Designing a nanobody against a Pseudovibrio Hpt domain-containing protein

The target, an Hpt domain-containing protein from Pseudovibrio: MTVQKMDWSHLDRVTFGDASLQKQVLTMFCDQARDFIEQLRVVNASDEAVTILHTLKGSSRGIGANDLADFVEEEEMRCLAGEMIRLDDLFAEIRVVCEIIEGKAAS

The starting binder, a nanobody (VHH): QVQLVESGGGLVQTGDSLRLSCAASGRTLSTFNAGWFRQAPGKERELVAAISSDGDIIYYADFAKGRFTISRDNAKNMLYLRMSSLKPEDTAVYYCAAADDFLPILHPEDADYWGQGTQVTVSS

The two are predicted to dock like this:
Amino acid sequence: MTVQKMDWSHLDRVTFGDASLQKQVLTMFCDQARDFIEQLRVVNASDEAVTILHTLKGSSRGIGANDLADFVEEEEMRCLAGEMIRLDDLFAEIRVVCEIIEGKAAS
Amino acid sequence: QVQLVESGGGLVQTGDSLRLSCAASGRTLSTFNAGWFRQAPGKERELVAAISSDGDIIYYADFAKGRFTISRDNAKNMLYLRMSSLKPEDTAVYYCAAADDFLPILHPEDADYWGQGTQVTVSS
């Protein structure tokens, strides 16, 4: 089964079909997602973690990474309910998307 | 609470230059992605230029490329749009926009905060 981790048509549409802009937006997303991973290691189950997850959710949907956004939303809800974020699973989902993104950017 | 106030608009002639300013208050502008939009009479609000919170991403609409420059001054909490070689079709209300999201503001719905706008009128 192949589940698209990226809705590329959405991304193309919101970046005006501009390949240079698309590359910049995707690079910005991956750089900041890695920074968020580092922050979440320190602030898990906190108001700061909820803010980070909320931002990551919106940005993931904005680039067309809808499966990632759904996963982040679940973690946001868990964190709001006082539960620990499943950091290993979240980090794995982020890495999958960013590897896809970086594989495409290298072409 | 964030407030954005544009200034620097006015009446100019074709070929003139003009610098628009956007003063932010309530929070530091460096925490926002920002941009300039414009709206001519009877038209929809359209992107002019976008800049990321850290200043690394700059995007210009086709009509702005080579003529307009977006910049930010974090020390003064200001966003700027320097416009040169102005044409009558640049006549519009120009709006400063900002958003909490870390992606660039490319569409009006991407913005969380708007200024009241400043009128730019370019005569023939």
């Amino acid at each position: 089964m192949t589940v698209q981790k990226m809705d590329w048509s959405h991304l193309d549409r919101v970046t005006f079909g501009d390949a240079s802009l698309q590359k910049q937006v995707l690079t910005m997303f991956c750089d900041q997602a890695r920074d968020f991973i580092e922050q979440l290691r320190v602030v898990n189950a906190s108001d700061e973690a909820v803010t980070i997850l909320h931002t990551l959710k919106g940005s993931s949907r904005g680039i067309g990474a809808n499966d990632l956004a759904d996963f982040v939303e679940e973690e946001e809800m868990r964190c709001l309910a006082g539960e620990m974020i499943r950091l290993d699973d979240l980090f794995a989902e982020i890495r999958v998307v960013c590897e896809i993104i970086e594989g495409k950017a290298a072409s | 609470q964030v407030q954005l106030v544009e200034s620097g608009g006015g009446l100019v002639q074709t070929g003139d230059s003009l610098r628009l300013s956007c003063a932010a208050s309530g929070r530091t502008l460096s925490t926002f992605n920002a941009g300039w939009f414009r709206q001519a009479p009877g038209k929809e609000r359209e992107l002019v230029a976008a800049i990321s919170s850290d200043g690394d991403i700059i995007y210009y609409a086709d009509f702005a490329k080579g003529r307009f420059t977006i910049s930010r001054d974090n020390a003064k909490n200001m966003l700027y749009l320097r416009m040169s070689s102005l044409k009558p079709e640049d006549t519009a209300v120009y709006y400063c926009a900002a958003a909490d999201d870390f992606l660039p503001i490319l569409h009006p719905e991407d913005a969380d905060y708007w200024g009241q706008g400043t009128q730019v009128t370019v005569s023939s």

The site is mostly helical. Hydrophobic target residues, including Val25, Met28, Phe29 and Phe36, lie alongside polar His54, Thr55 and Ser59, and a loop adds Phe16. The nanobody meets this surface mainly through its CDR2 and CDR3 loops. Numbering is sequential along each chain, not by an antibody scheme.

All structures and binding effects here come from computation, not measurement. Each variant is made from the best design so far, called the template.

1. The binder's Thr31 (CDR1) and Ala111 (CDR3) make no steady target contact, while its Asp101 (CDR3) hydrogen-bonds to target Ser59. Would the binder bind better or worse after p.Thr31Tyr, p.Asp101Ser and p.Ala111Val? Result: Far better, by prediction, and this variant becomes the template. Tyr31 lies against target Phe36, Thr51 and Ile52 and makes a backbone hydrogen bond to Thr55. Ser101 keeps the bond to target Ser59, and Val111 stays out of contact. The pose shifts: binder Ser52 reaches target Met28 and binder Asp100 reaches target His54, while some other CDR3 contacts lapse. The new aromatic packing plausibly helps, but no single edit can take the credit.

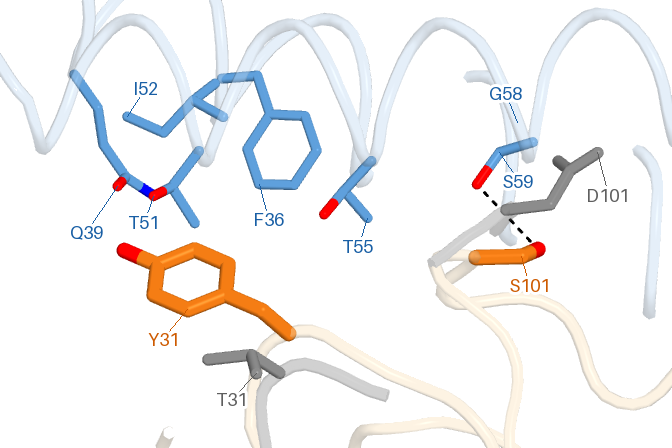
Edits p.Thr31Tyr and p.Asp101Ser, with the old binder laid onto the new pose, old side chains gray, new ones orange, and target residues including Phe36, Thr51, Ile52, Thr55 and Ser59 blue. Throughout, dashed lines are the polar contacts of just the one model drawn; some don't hold up in repeat predictions, and the text doesn't count them.

2. Binder Leu103, in CDR3, now rests against target Val25, Met28, Phe29 and Ser59. Would the p.Leu103Glu variant bind the target less well than the template? Result: Yes, it is predicted to bind far less well, and the template stands. No reliable bound arrangement emerges. A likely reason is the cost of burying a negative charge among mostly hydrophobic neighbours.

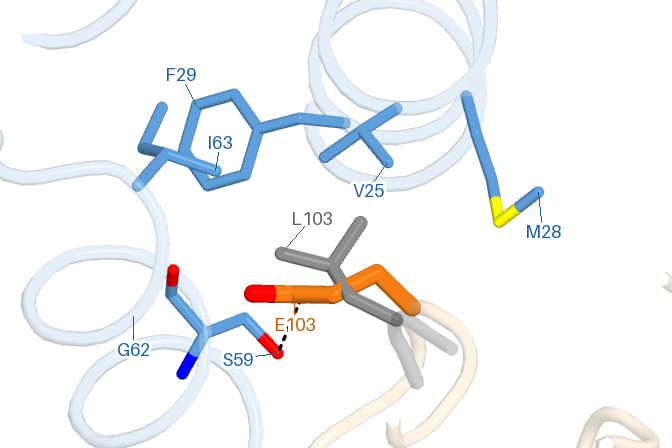
Edit p.Leu103Glu beside target Val25, Met28, Phe29 and Ser59.

3. Next door, binder Phe102 contacts target Met28, Phe29, Gln32, Phe36, Thr55 and Ser59, with a backbone hydrogen bond to Ser59. How would you describe the impact of p.Phe102His on binding? Result: Strongly negative, according to the prediction, so Phe102 stays. The variant cannot be placed with confidence. Histidine is aromatic too, but its smaller, more polar ring probably suits this oily patch poorly.

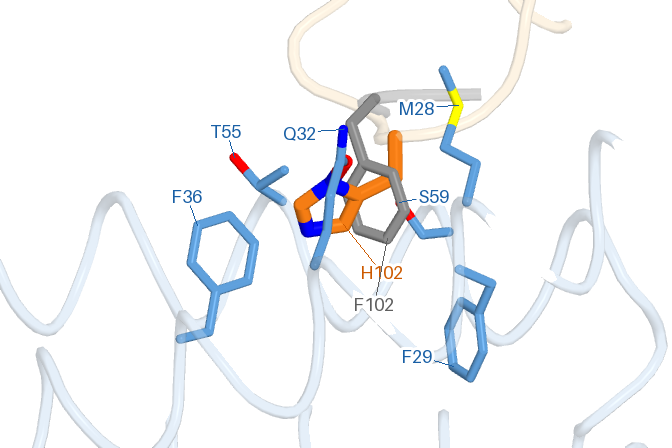
Edit p.Phe102His among target Met28, Phe29, Gln32 and Phe36.

4. Return to binder Leu103 and its target partners Val25, Met28, Phe29 and Ser59. True or false: p.Leu103Val would boost the binder's affinity for the target. Result: False; predicted affinity falls sharply, and the edit is dropped. Val103 keeps target Val25 and Phe29 and adds Ile63, but loses Met28 and Ser59. Binder Tyr31 also loses its contact with target Ile52 and its bond to Thr55, and binder Ile105 leaves target Val14. The shorter, beta-branched side chain seems to unsettle the wider interface.

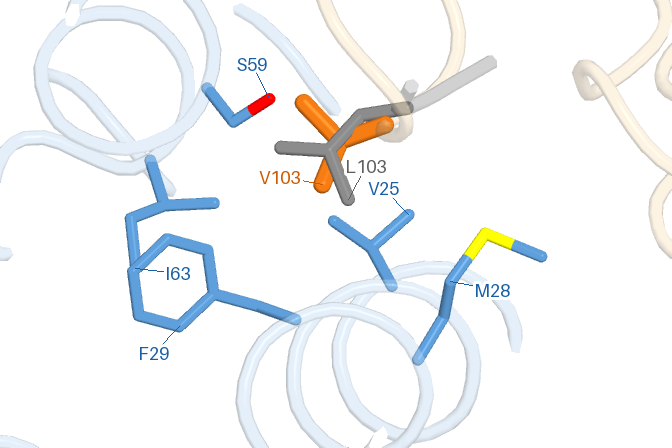
Edit p.Leu103Val with target Val25, Met28, Phe29, Ser59 and Ile63.

5. Binder Asp100, in CDR3, lies against target His54 and hydrogen-bonds to it. Would the binder bind better or worse after p.Asp100Ala? Result: Better, the modelling suggests, and this is the new template. Ala100 still touches target His54, without the hydrogen bond, and binder His107 loses contact with target Phe16. Perhaps that bond does not repay the cost of stripping water from a carboxylate.

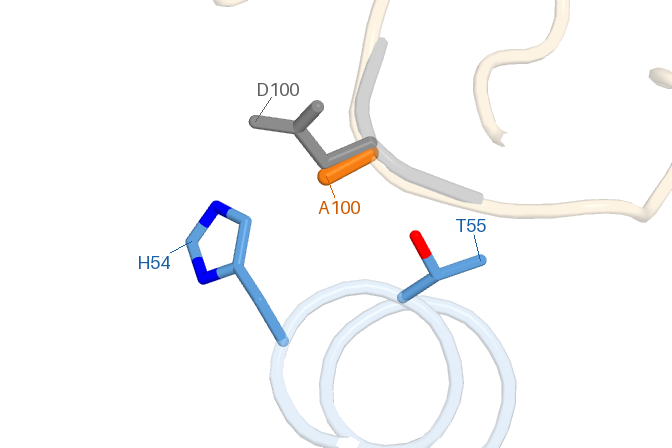
Edit p.Asp100Ala next to target His54 and Thr55.

6. Binder Ile57 (CDR2) touches target Gln24 and Met28, binder Phe102 fills the patch around target Phe29 and Phe36, and binder His107 (CDR3) touches target Val14. Would a variant with p.Ile57Arg, p.Phe102Gly and p.His107Met bind less well than the template? Result: Yes, far less well in the computation; none of the edits is kept. Its position on the target is uncertain. Removing the phenyl ring is a natural suspect, though the other edits may contribute.

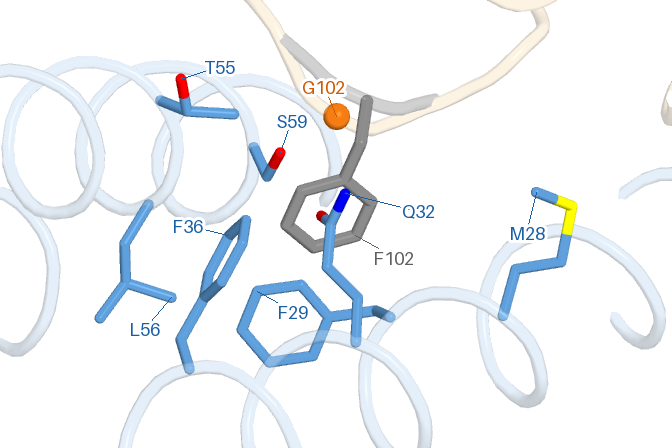
Edit p.Phe102Gly amid target Met28, Phe29, Gln32, Phe36 and Leu56.

7. In the template carrying Ala100, binder Leu103 still meets target Val25, Met28, Phe29 and Ser59. How would you describe the impact of p.Leu103Val here? Result: Strongly negative, as modelled, and leucine remains. This time no dependable binding position is found. Valine loses in both backgrounds, which suggests that this position needs leucine's reach and shape as well as its hydrophobicity.

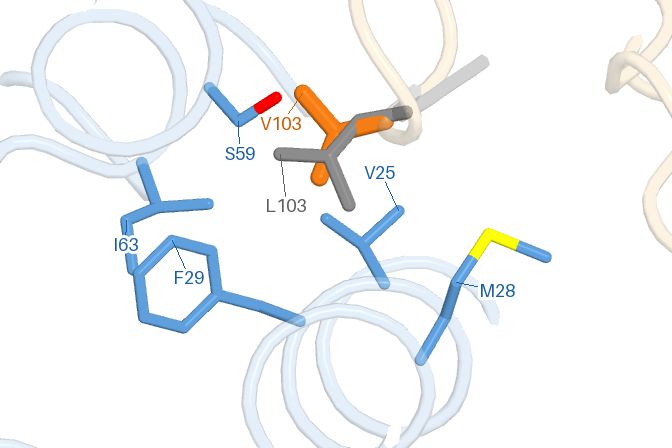
Edit p.Leu103Val near target Val25, Met28, Phe29 and Ser59.

8. Binder Ala99, in CDR3, has no steady contact with the target. True or false: p.Ala99Lys would boost affinity. Result: True, predicted affinity goes up, and Lys99 joins the template. The lysine only grazes target Gly58, too little contact to explain the gain.

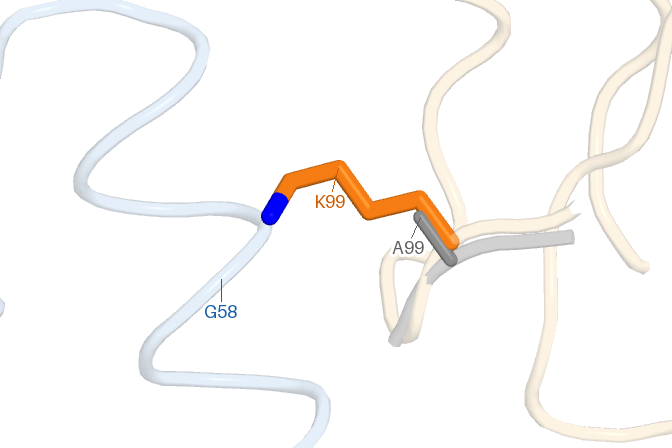
Edit p.Ala99Lys with target Gly58.

9. Binder Lys99 brushes target Gly58, while binder Leu103 sits against target Val25, Met28, Phe29 and Ser59. Would the binder bind better or worse after p.Lys99Arg and p.Leu103Ser? Result: Far worse, by prediction, so the template is unchanged. Arg99 settles against target Gly58 and hydrogen-bonds to its backbone, but Ser103 retains only target Val25. Binder Ile105 gains target Ile63, and binder Tyr31 loses a hydrogen bond to target Glu48. The lost leucine packing probably outweighs anything arginine adds, although the edits are not tested separately.

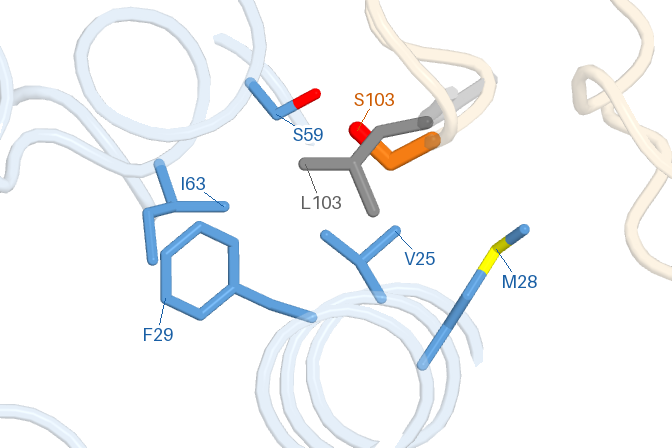
Edit p.Leu103Ser beside target Val25, Met28, Phe29 and Ser59.

10. Binder Arg27, in CDR1, just reaches target Thr51, and binder Ala100 touches target His54. Would the variant with p.Arg27Ser and p.Ala100Thr bind less well than the template? Result: Yes, it is expected to bind far less well, and both edits are discarded. There is no trustworthy complex to inspect. Threonine might crowd target His54, or the arginine may matter more than its light contact implies.

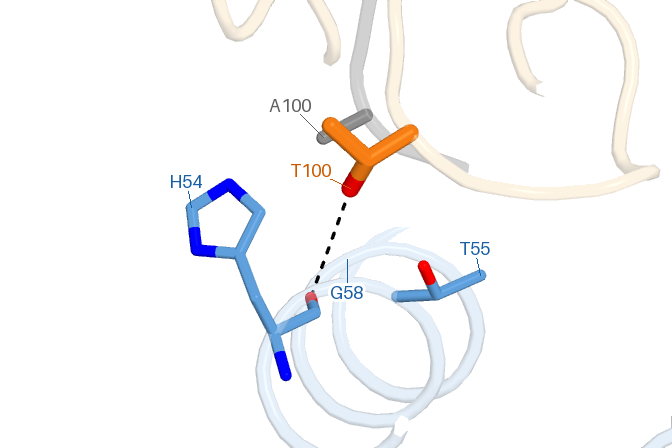
Edit p.Ala100Thr near target His54, Thr55 and Gly58.

11. Binder Ala100 adjoins target His54, and binder Phe102 is surrounded by target residues including Met28, Phe29, Phe36 and Leu56. How would you describe the impact of p.Ala100Leu with p.Phe102Leu? Result: Strongly negative in the prediction; the template holds. The bound arrangement is unresolved. Leucine may be too bulky at binder position 100, a poor substitute for a flat ring at 102, or both.

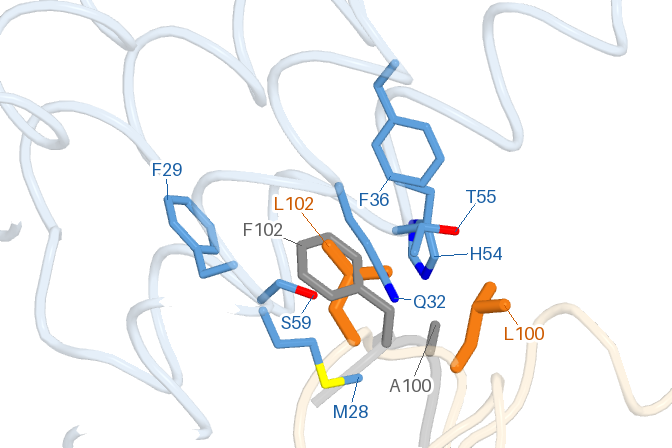
Edits p.Ala100Leu and p.Phe102Leu with target Met28, Phe29, Phe36 and His54.

12. Binder Asp56, in CDR2, makes no steady target contact, and binder His107 leans on target Val14. True or false: p.Asp56Ser with p.His107Pro would boost affinity. Result: True, computed affinity goes up, and both edits enter the template. Ser56 lightly touches target Met28, and Pro107 only skims target Val14, so contacts hardly explain the gain. Proline may stiffen CDR3, or removing a charge near the methionine may help; this variant cannot tell us which.

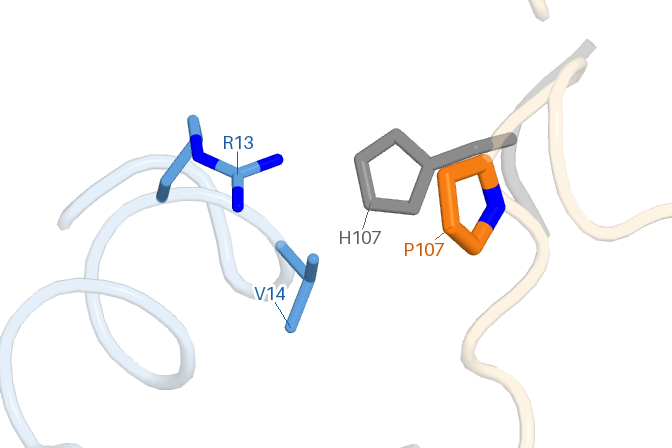
Edit p.His107Pro next to target Arg13 and Val14.

13. Binder Ser52, in CDR2, sits against target Met28. Would the binder bind better or worse after p.Ser52Trp? Result: Far worse, as predicted by the modelling, and serine stays. The variant finds no convincing placement. Tryptophan often pairs well with methionine, but where a serine already makes contact there is probably no room for so large a ring system.

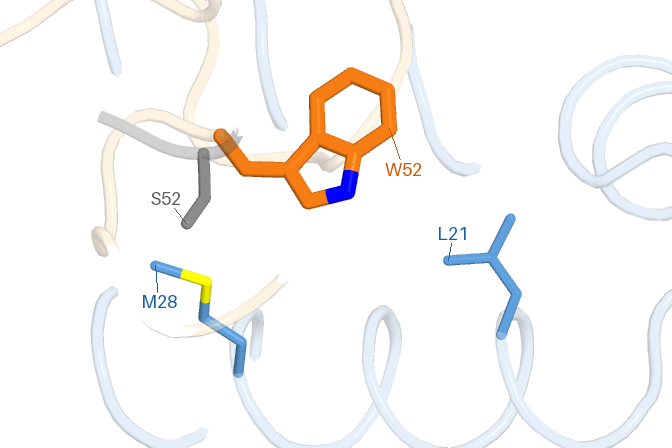
Edit p.Ser52Trp near target Leu21 and Met28, with the variant laid onto the template's pose.

14. Binder Phe102 now contacts target Met28, Phe29, Gln32, Phe36, Leu56 and Ser59, keeping its backbone bond to Ser59. Would the p.Phe102His variant bind less well than this template? Result: Yes, far less well by prediction, and the edit is rejected. His102 touches target Gln32, Phe36 and Thr55, keeps the backbone bond and adds another hydrogen bond to Ser59. However, it loses target Met28, Phe29 and Leu56. The added polar bond apparently cannot replace that hydrophobic packing.

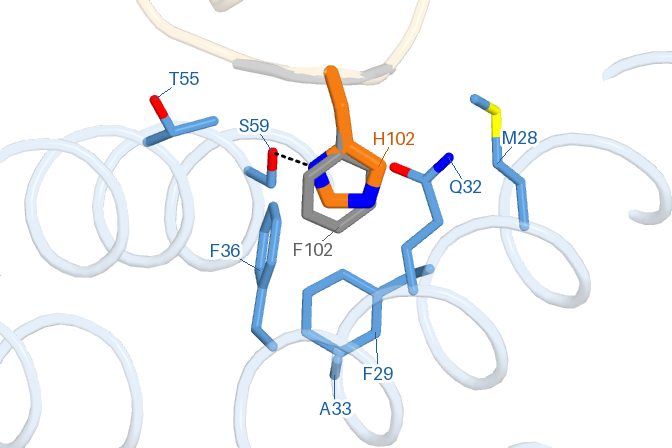
Edit p.Phe102His among target Met28, Phe29, Gln32, Phe36, Thr55 and Ser59.

15. Binder Pro104, in CDR3, rests on target Val25. How would you describe the impact of p.Pro104Leu on binding? Result: Strongly negative, as computed, so proline is retained. The new contacts cannot be assigned reliably. Proline restricts the backbone and may hold binder Phe102 and Leu103 in position, whereas leucine adds both flexibility and bulk.

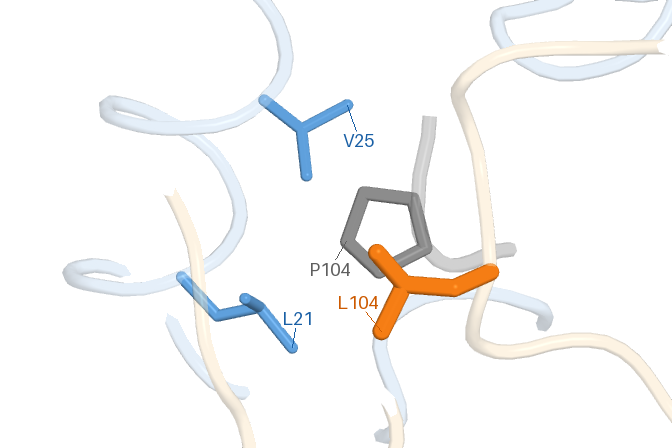
Edit p.Pro104Leu beside target Leu21 and Val25.

16. Binder Leu103 still lies against target Val25, Met28, Phe29 and Ser59. True or false: p.Leu103Phe would boost affinity. Result: False; predicted affinity drops steeply, and the template is kept. Phe103 retains target Val25 and Ser59 but trades Met28 and Phe29 for Gly62 and Ile63. Binder Ser101 loses its bond to target Ser59, and binder Pro104 leaves target Val25. The ring seems not to fit leucine's space, disturbing its neighbours as it settles elsewhere.

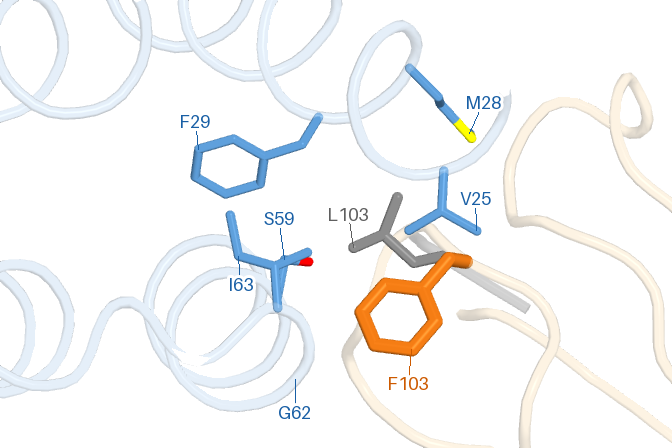
Edit p.Leu103Phe with target Val25, Met28, Phe29, Ser59, Gly62 and Ile63.

The best design overall is variant 12: QVQLVESGGGLVQTGDSLRLSCAASGRTLSYFNAGWFRQAPGKERELVAAISSDGSIIYYADFAKGRFTISRDNAKNMLYLRMSSLKPEDTAVYYCAAKASFLPILPPEDVDYWGQGTQVTVSS

It carries p.Thr31Tyr, p.Asp56Ser, p.Ala99Lys, p.Asp100Ala, p.Asp101Ser, p.His107Pro and p.Ala111Val. It is predicted to bind far better than the starting nanobody, and its interface is modelled with confidence.

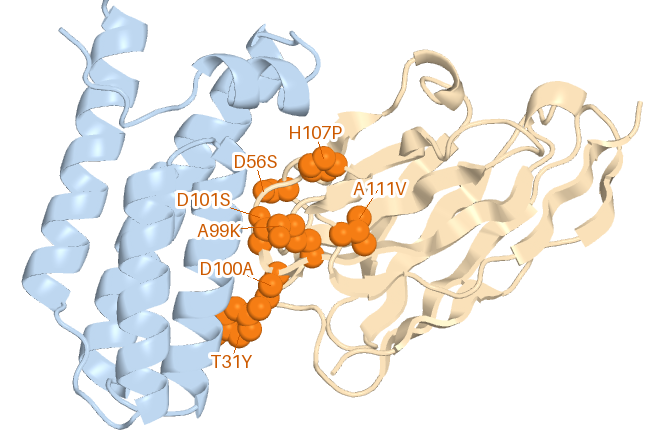
The final complex, with the target pale blue, the binder pale orange and side chains that differ from the start as orange spheres.

So what does this target want from a binder? The predictions favor a closely fitted hydrophobic stretch of CDR3. Binder Phe102 sets a nonpolar ring against target Met28, Phe29, Phe36 and Leu56. Binder Leu103 spans target Val25, Met28 and Phe29, and binder Pro104 and Ile105 add packing at Val25. Alongside, the binder's Ser101 and the backbone bond at Phe102 engage target Ser59, and alanine is preferred to aspartate at binder position 100, facing target His54.

Around this core, the favored design places binder Tyr31 against target Phe36, Thr51, Ile52 and Thr55, and the binder's small Ser52 and hydrophobic Ile57 against target Met28. Binder Leu47 and Tyr59 cover target Phe16, and binder Glu109 forms a salt bridge with target Arg13. The binder's Lys99, and Ser56 together with Pro107, are also favored, for reasons the contacts leave unclear.

In the binder, the predictions argue against histidine at 102, leucine at 104, tryptophan at 52, and charged, shorter or aromatic replacements for Leu103. Other replacements at 102, and threonine or leucine at 100, are suspect but appear only alongside other edits. Above all, the predictions favor preserving the hydrophobic fit over trading it for an extra hydrogen bond.